User: How can a small helical protein hold a site that mixes charged side chains, exposed hydrophobic groups and bare glycine backbone? The target is a lysozyme from Gammaproteobacteria: MQISEKGLAKLKGYEGCSLTSYRCPAGVWTIGYGHTLGVKPGDAITEQQAEQFLLDDLAPVYITIEHNVKVKLTQGQFDALCSFIFNCGAGAFVRSTLLKKLNAGDYNGAANEFMRWNMAGGRILPGLDARRASEKTMFLS

The starting design is an 80-residue minibinder: ERLFYDDDPAERALIKEILKKVMRKANGRDLSSFSREELEELIEEAVAESFPPGDDLGEPDQEAVEKQLIKVVLELLLEN

This is the structural model for those sequences.
């Protein structure tokens, strides 16, 4: 199973895109929708190339879902998990109560868990809260 | 005062992931164009995306750890 066109469009809306490479303080060169593999100073790409990098970078996300999710998923559920894992990482997902509830067949309980990933330091973060609500809606669609 | 990431490979890897997420949220903008409050919000979001909710594991100090992590990353970004 792979992300739908609708799911991909939503993910692209959250992740932002740079068509020229930039470097973070950790020394990592980045381009497109957060792509890092093989990126060099001065690289420039098209929007189509940025999307292809994103699709390539979703392959590990698909493997994470395949290896860890033990229940059937609708396309909307799969798309929501792709967005969540791409954002929060495979390690965080594997340890999550979301995954535990999902594998217990508690789809509604799993959907509600998205909303718990909206704060740091005791403070709810409005931008993340909105993203999690959208991912929950997608999961329930 | 000891920096959170100096001697622990797991902490260094976590900080590196947070820095990568902050830069993605900055979307190529120069960090000098952000106020301290704006940088702090970017860091908070990156921490929220990277550090799972601790209530499932009975982690009593997760909020304090997150606050310290936000402070450490903010100081790193302001030094540059």
């Amino acid at each position: 199973m792979q992300i739908s066109e609708k799911g991909l469009a939503k993910l692209k809306g959250y992740e932002g895109c740079s068509l020229t490479s930039y470097r973070c303080p950790a020394g990592v060169w980045t381009i497109g929708y957060g792509h890092t593999l093989g990126v060099k100073p001065g690289d420039a790409i098209t929007e189509q190339q940025a999307e292809q990098f994103l699709l390539d970078d979703l392959a590990p996300v698909y493997i994470t879902i395949e290896h860890n999710v033990k229940v059937k998923l609708t396309q909307g559920q799969f798309d929501a998990l792709c967005s969540f894992i791409f954002n929060c990482g495979a390690g965080a997902f594997v340890r999550s109560t979301l995954l535990k509830k999902l594998n217990a067949g508690d789809y509604n309980g799993a959907a509600n868990e998205f909303m718990r990933w909206n704060m740091a330091g005791g403070r709810i973060l409005p931008g993340l809260d909105a993203r999690r609500a959208s991912e929950k809606t997608m999961f329930l669609s | 005062e000891r920096l959170f990431y100096d001697d622990d490979p797991a902490e260094r890897a976590l900080i590196k992931e947070i820095l990568k997420k902050v830069m993605r949220k900055a979307n190529g903008r120069d960090l000098s164009s952000f106020s301290r409050e704006e940088l702090e919000e970017l860091i908070e979001e990156a921490v929220a995306e990277s550090f799972p909710p601790g209530d499932d594991l009975g982690e009593p100090d997760q909020e304090a750890v997150e606050k310290q992590l936000i402070k450490v990353v903010l100081e790193l970004l302001l030094e540059n």

Model: It has to meet each patch with suitable chemistry. Binder helix 1 lies along the target's E15 to G34 region, while helix 2, the following loop and helix 3 meet N87 and the stretch from R116 to L128. All structures and binding outcomes here are predictions drawn from modelled interfaces, not measurements.

User: Do the binder mutations K21R, G28A and D55R do anything to binding at all?

Model: Yes, they are predicted to weaken it severely, leaving no reliable pose. In the starting design, K21 hydrogen-bonds to the backbone of target N87, G28 grazes Y22, and D55 forms a salt bridge with R116. D55R would replace that attraction with repulsion, a plausible cause, though any of the three could contribute.

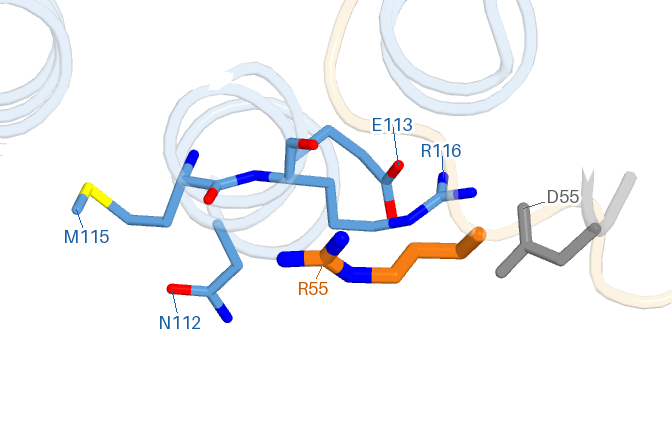
D55R near target E113 and R116, with the variant laid onto the earlier pose; old side chains are gray, new ones orange and target residues blue. Throughout, dashed lines are the polar contacts of just the one model drawn; the text goes by what most predictions agree on, which may be fewer bonds.

User: Explain what N27R does to binding.

Model: It enhances predicted binding. In this binder loop, N27 only brushes target G16, C17 and S18, whereas arginine settles against G16. Its longer reach may explain the gain, which comes despite binder K20 losing contact with V28. This variant becomes the working design.

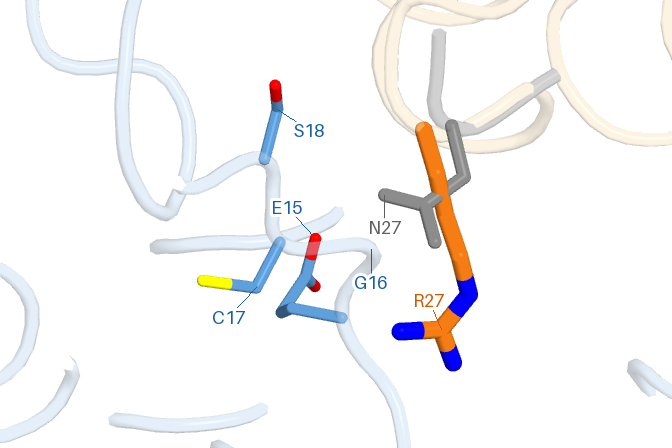
N27R beside target E15, G16, C17 and S18.

User: What's the binding outcome of N80Q?

Model: No meaningful shift is predicted. Neither amide at the binder's C-terminus keeps steady contact with the target. Elsewhere, binder K20 regains V28 and A48 meets A120, while D56 comes near the like-charged E113. The mutation is not kept.

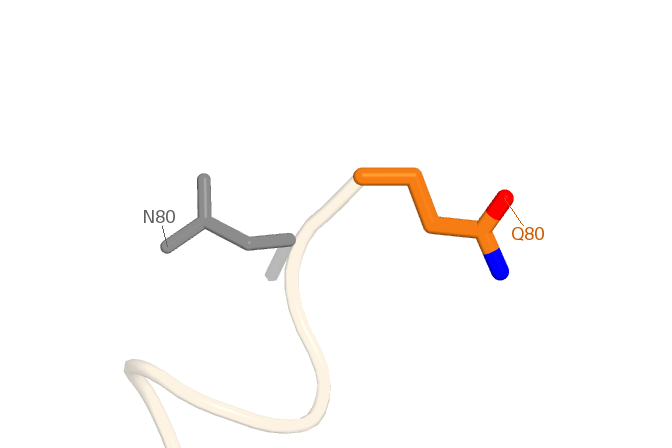
N80Q, with the old binder laid onto the new pose and no target residue close enough to draw.

User: Is binding gained or reduced with K16V, E45P and E66I?

Model: Sharply reduced in the prediction, with no dependable pose. In the working design, K16 rests on target A26, E45 on L125, and E66 hydrogen-bonds to the G121 backbone. Proline could disrupt helix 2, and isoleucine's side chain cannot hydrogen-bond, but their effects can't be separated here.

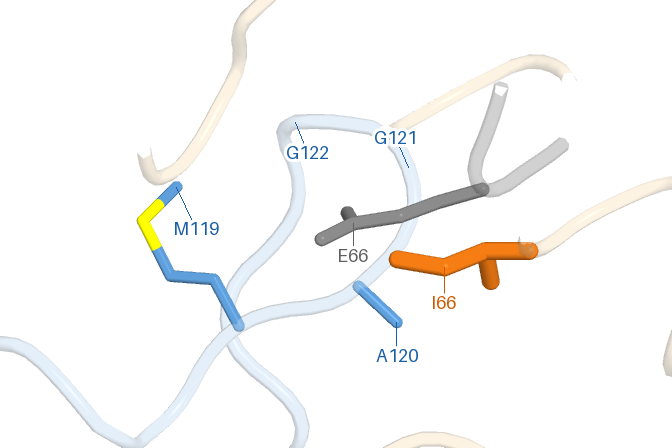
E66I near target M119, A120, G121 and G122.

User: Would E45D, E49H and E63P likely compromise the binder's hold?

Model: Yes, the modelled hold suffers badly and the placement becomes uncertain. E45 normally lies against target L125, E49 hydrogen-bonds to N87 and touches L128, and E63 covers G121 and G122. Shortening one side chain, swapping another for a ring and putting proline in helix 3 could each disturb this face.

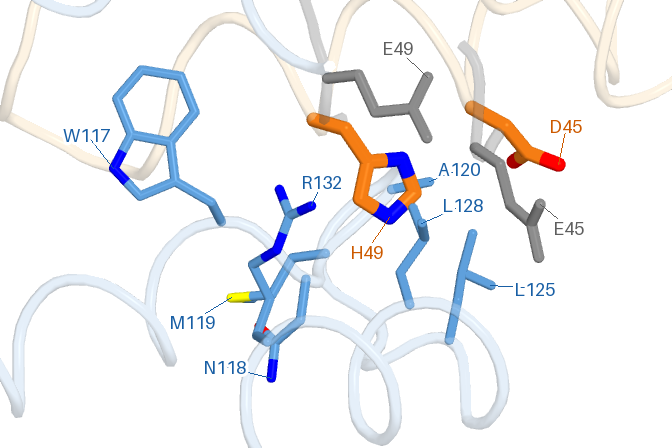
E49H and E45D near target W117, M119, L125, L128 and R132.

User: Does A48I do anything to binding?

Model: Yes, it is predicted to weaken it. A48, in helix 2, touches target M119; isoleucine also reaches W117, A120 and L128. But binder V47 loses A120, P53 loses R116 and E63 loses G121. The bulkier side chain seems to prop its neighbours away from the target, so alanine stays.

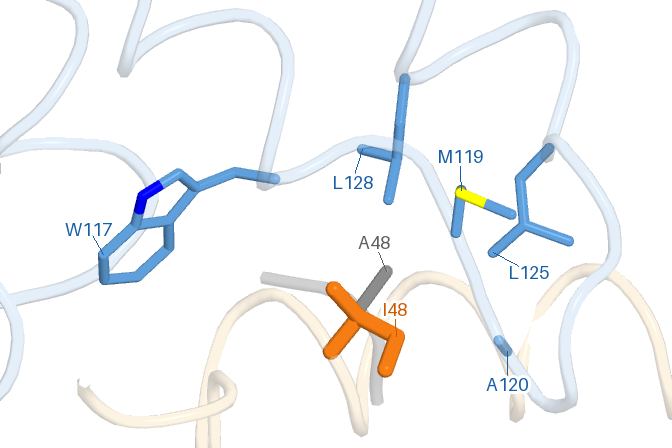
A48I among target W117, M119, A120, L125 and L128.

User: Explain what L42M and N80Q do together.

Model: They enhance computed binding, and both enter the working design. Neither position has steady target contact, before or after. Since N80Q alone is neutral, the gain probably involves L42M in helix 2. The contacts don't explain it: binder K20 regains V28, but it does so with N80Q alone too.

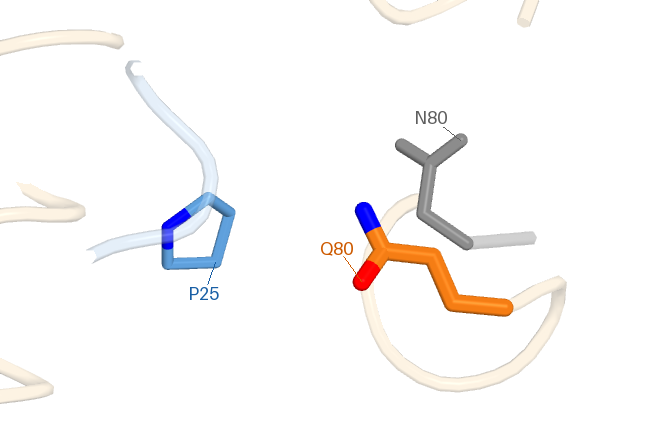
N80Q with target P25.

User: What's the outcome of K16T, R24K and P52G?

Model: A predicted improvement, and all three carry forward. Threonine keeps position 16 against target A26. In the working design R24 lies against G34; lysine retains that, adds G16 and forms a salt bridge with E15. Glycine at 52 gives up proline's packing on A92 and W117, only skimming the latter. The charge pairing is an appealing explanation, but no mutation is isolated.

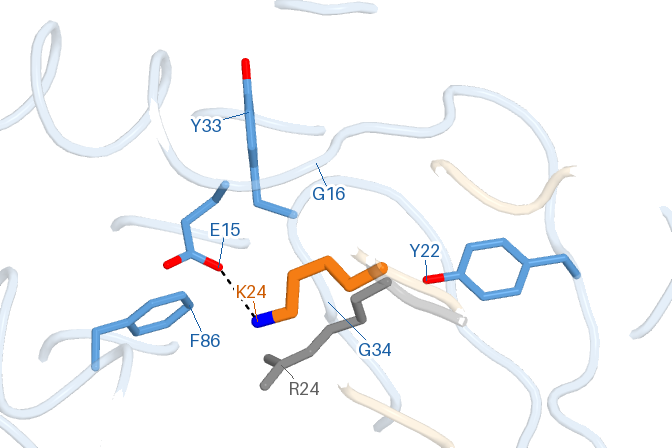
R24K among target E15, G16, Y33 and G34.

User: Is binding gained or reduced with E66D?

Model: Neither; predicted binding is essentially unchanged. Aspartate preserves the hydrogen bond from helix 3 to the target's G121 backbone and also nestles against A120 and G121. Either acid apparently serves, and E66 stays.

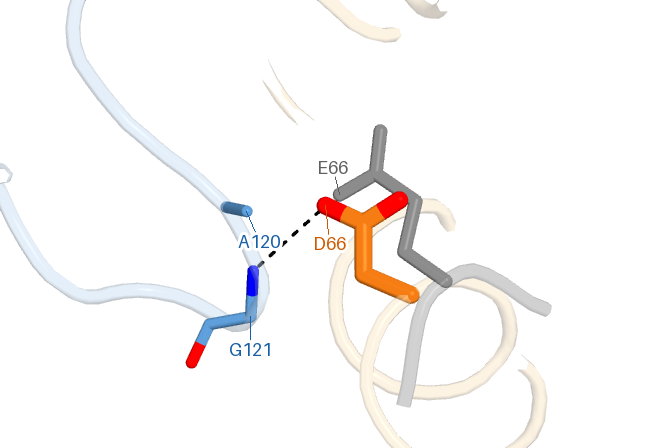
E66D beside target A120 and G121.

User: Would R27G and E44A compromise the hold?

Model: Unlikely; the modelled hold stays about the same. Glycine loses arginine's contact with target G16 and barely reaches C17 and S18. Alanine in helix 2 still touches L125 but gives up the salt bridge to R123, which binder E41 takes over, while E66 gains A120. A loss and a gain could be cancelling. The pair is not adopted.

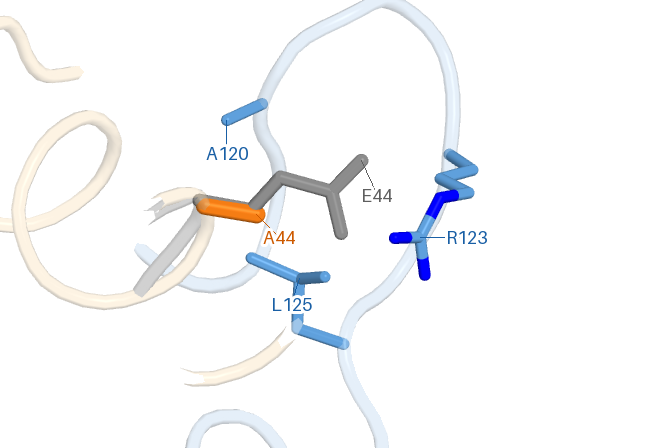
E44A near target A120, R123 and L125.

User: Do E49R, D55Y and K67R do anything to binding?

Model: Yes, they weaken it greatly in the prediction, and no convincing pose emerges. The replaced residues supply E49's hydrogen bond to target N87, D55's salt bridge with R116 and K67's packing on G121. Removing two acids and adding arginine near an arginine-rich surface may be the problem, though the blame can't be divided.

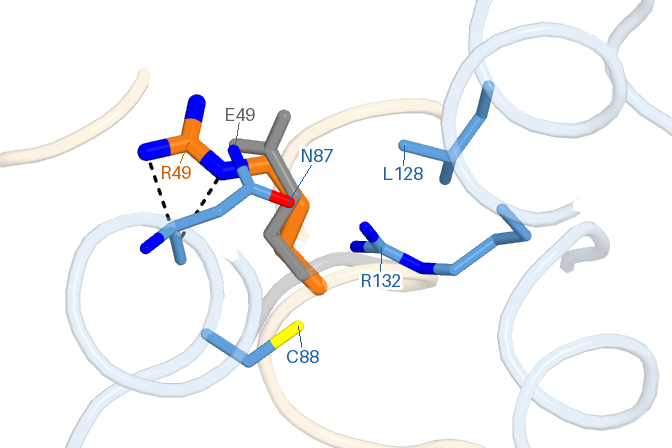
E49R near target N87, L128 and R132.

User: Explain what E49M and E66L do.

Model: They heavily impair predicted binding, again without a trustworthy pose. Both swap an acid for a nonpolar side chain, which cannot make E49's hydrogen bond to target N87 or E66's to the G121 backbone. That suggests at least one of these polar contacts matters a great deal.

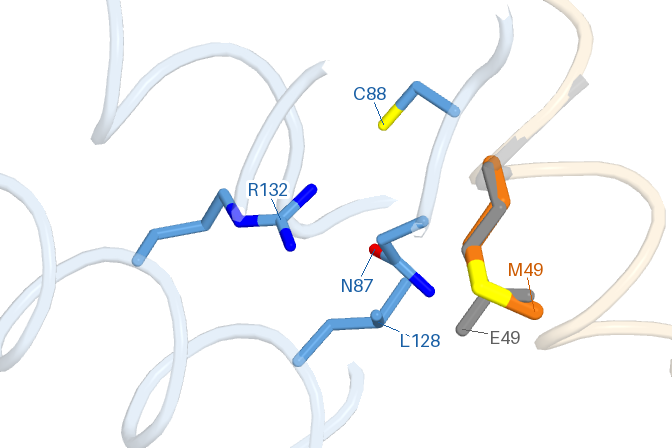
E49M near target N87, C88, L128 and R132.

User: What's the binding outcome of K20L and E44A?

Model: An improvement in the prediction, and both join the working design. K20, in helix 1, touches target V28; leucine covers C24 as well, bringing a hydrophobic side chain to a nonpolar patch. A44 stays on L125, binder E41 again picks up R123, and E66 gains A120. Leucine is a plausible contributor, but neither mutation is tested alone.

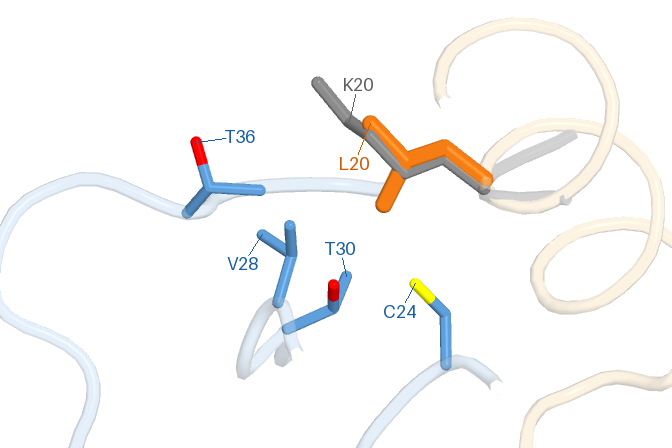
K20L near target C24, V28, T30 and T36.

User: Is binding gained or reduced with L3I, M23Y and E63A?

Model: Neither, as modelled. Isoleucine at 3 makes a new contact with target P25, and tyrosine covers the same Y22, C24 and P25 as methionine. Alanine at 63 keeps G121 but loses G122, while binder L19 trades A26 for C24. These exchanges bring no net benefit and are set aside.

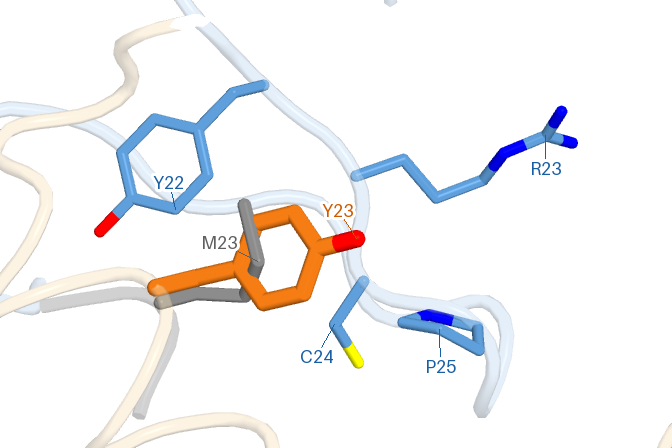
M23Y against target Y22, R23, C24 and P25.

User: Would E11D and R12K compromise the hold?

Model: Unlikely; the predicted hold is much the same. Both mutations preserve charge at helix 1 positions that have no lasting target contact in either form. Binder K24 loses G16 without evident cost. The working design stands.

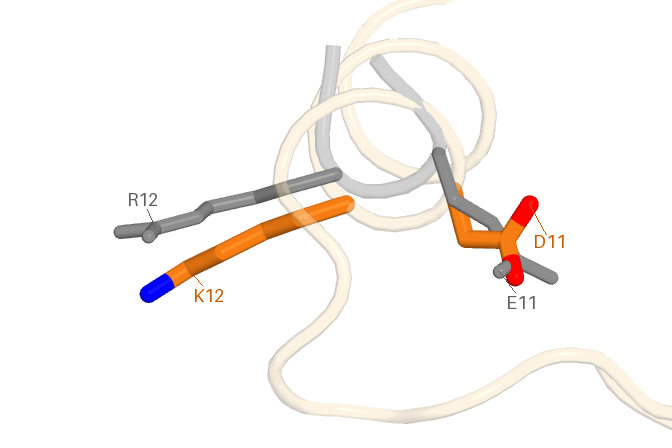
E11D and R12K, with no target residue near enough to show.

User: Do E66D and V72I do anything to binding?

Model: Not really, they are predicted to be neutral and are not kept. Aspartate again holds the backbone hydrogen bond to target G121, retaining A120 and packing against G121 too. Position 72, also in helix 3, has no regular target contact as valine or isoleucine. Binder E45 lets go of L128.

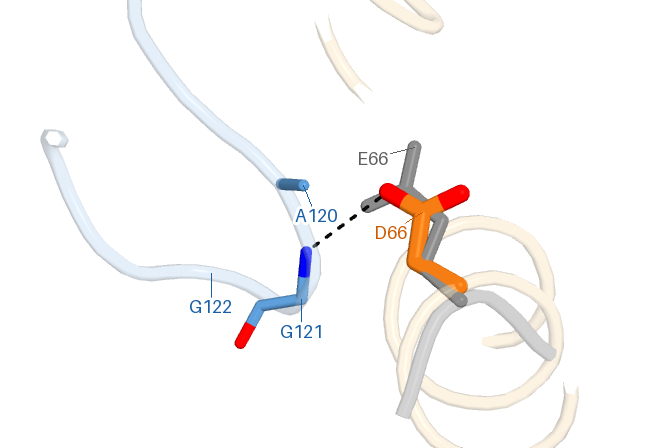
E66D beside target A120, G121 and G122.

User: Explain what M23Y and E63A do without L3I.

Model: They leave computed binding about where it was. Tyrosine again matches methionine on target Y22, C24 and P25, and alanine keeps only G121. Binder L19 moves from A26 to C24, which L20 loses. The similar result with and without L3I suggests its P25 contact adds little. Neither mutation carries forward.

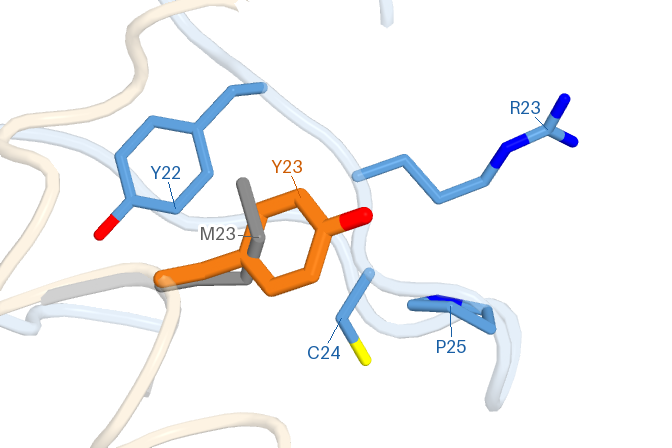
M23Y beside target Y22, C24 and P25.

User: What's the outcome of R27F and A44D?

Model: A predicted reduction. Phenylalanine touches target C17 as well as G16, and aspartate forms a salt bridge with R123 while staying on L125. Binder D56 gains T97 and a salt bridge with R116, but nears the like-charged E113; K24 loses G16 and E45 loses L128. Those drawbacks may outweigh the new contacts, though the responsible mutation is unclear. Both are dropped.

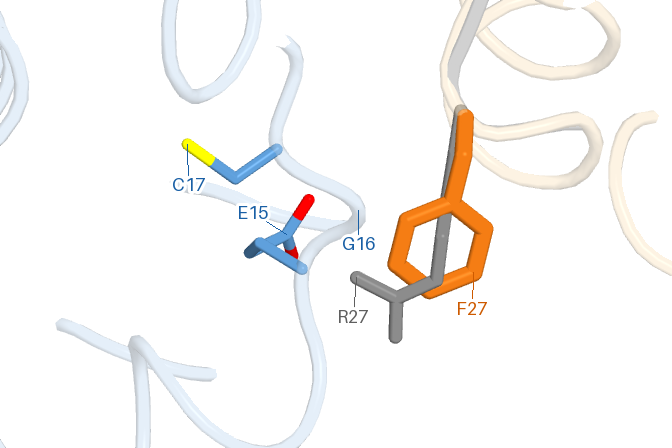
R27F near target E15, G16 and C17.

User: Which design comes out best overall?

Model: The one carrying K16T, K20L, R24K, N27R, L42M, E44A, P52G and N80Q. It has a confidently modelled interface and is predicted to bind far better than the start: ERLFYDDDPAERALITEILLKVMKKARGRDLSSFSREELEEMIAEAVAESFGPGDDLGEPDQEAVEKQLIKVVLELLLEQ

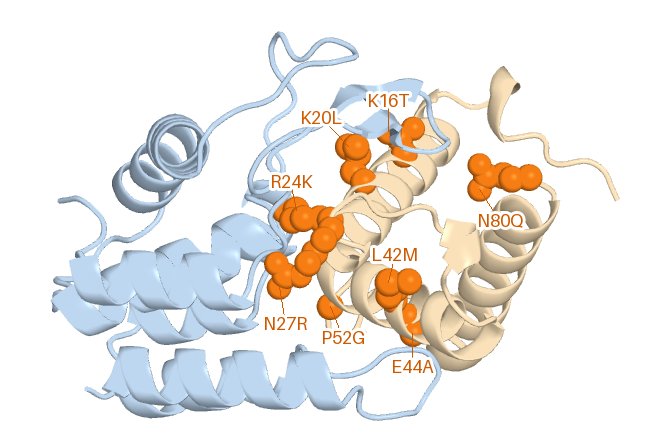
The final complex, with the target pale blue, the binder pale orange and side chains that differ from the start as orange spheres.

User: What does this target want from a binder?

Model: Along helix 1, the predictions favor nonpolar packing on the target's Y22 to V28 stretch, supplied by binder L19, L20 and M23, with tyrosine apparently tolerated at 23. Beside that patch they favor K24 paired with target E15 and R27 against G16, while K21 hydrogen-bonds to the N87 backbone.

On the other side, they favor acids: binder E41 for target R123, D55 for R116, E49 for N87, and glutamate or aspartate at 66 for the G121 backbone. Every variant that removes the acid at 49, 55 or 66 loses its pose, though always alongside other mutations. Between these polar contacts, alanines at binder 44 and 48 sit against L125 and M119, and E45 lies across L125 and L128.

The predictions argue against bulk at 48 and, less directly, against prolines in the contacting helices or positive charge facing the target's arginines. Extra contacts appear to be of little use when they displace the ones around them.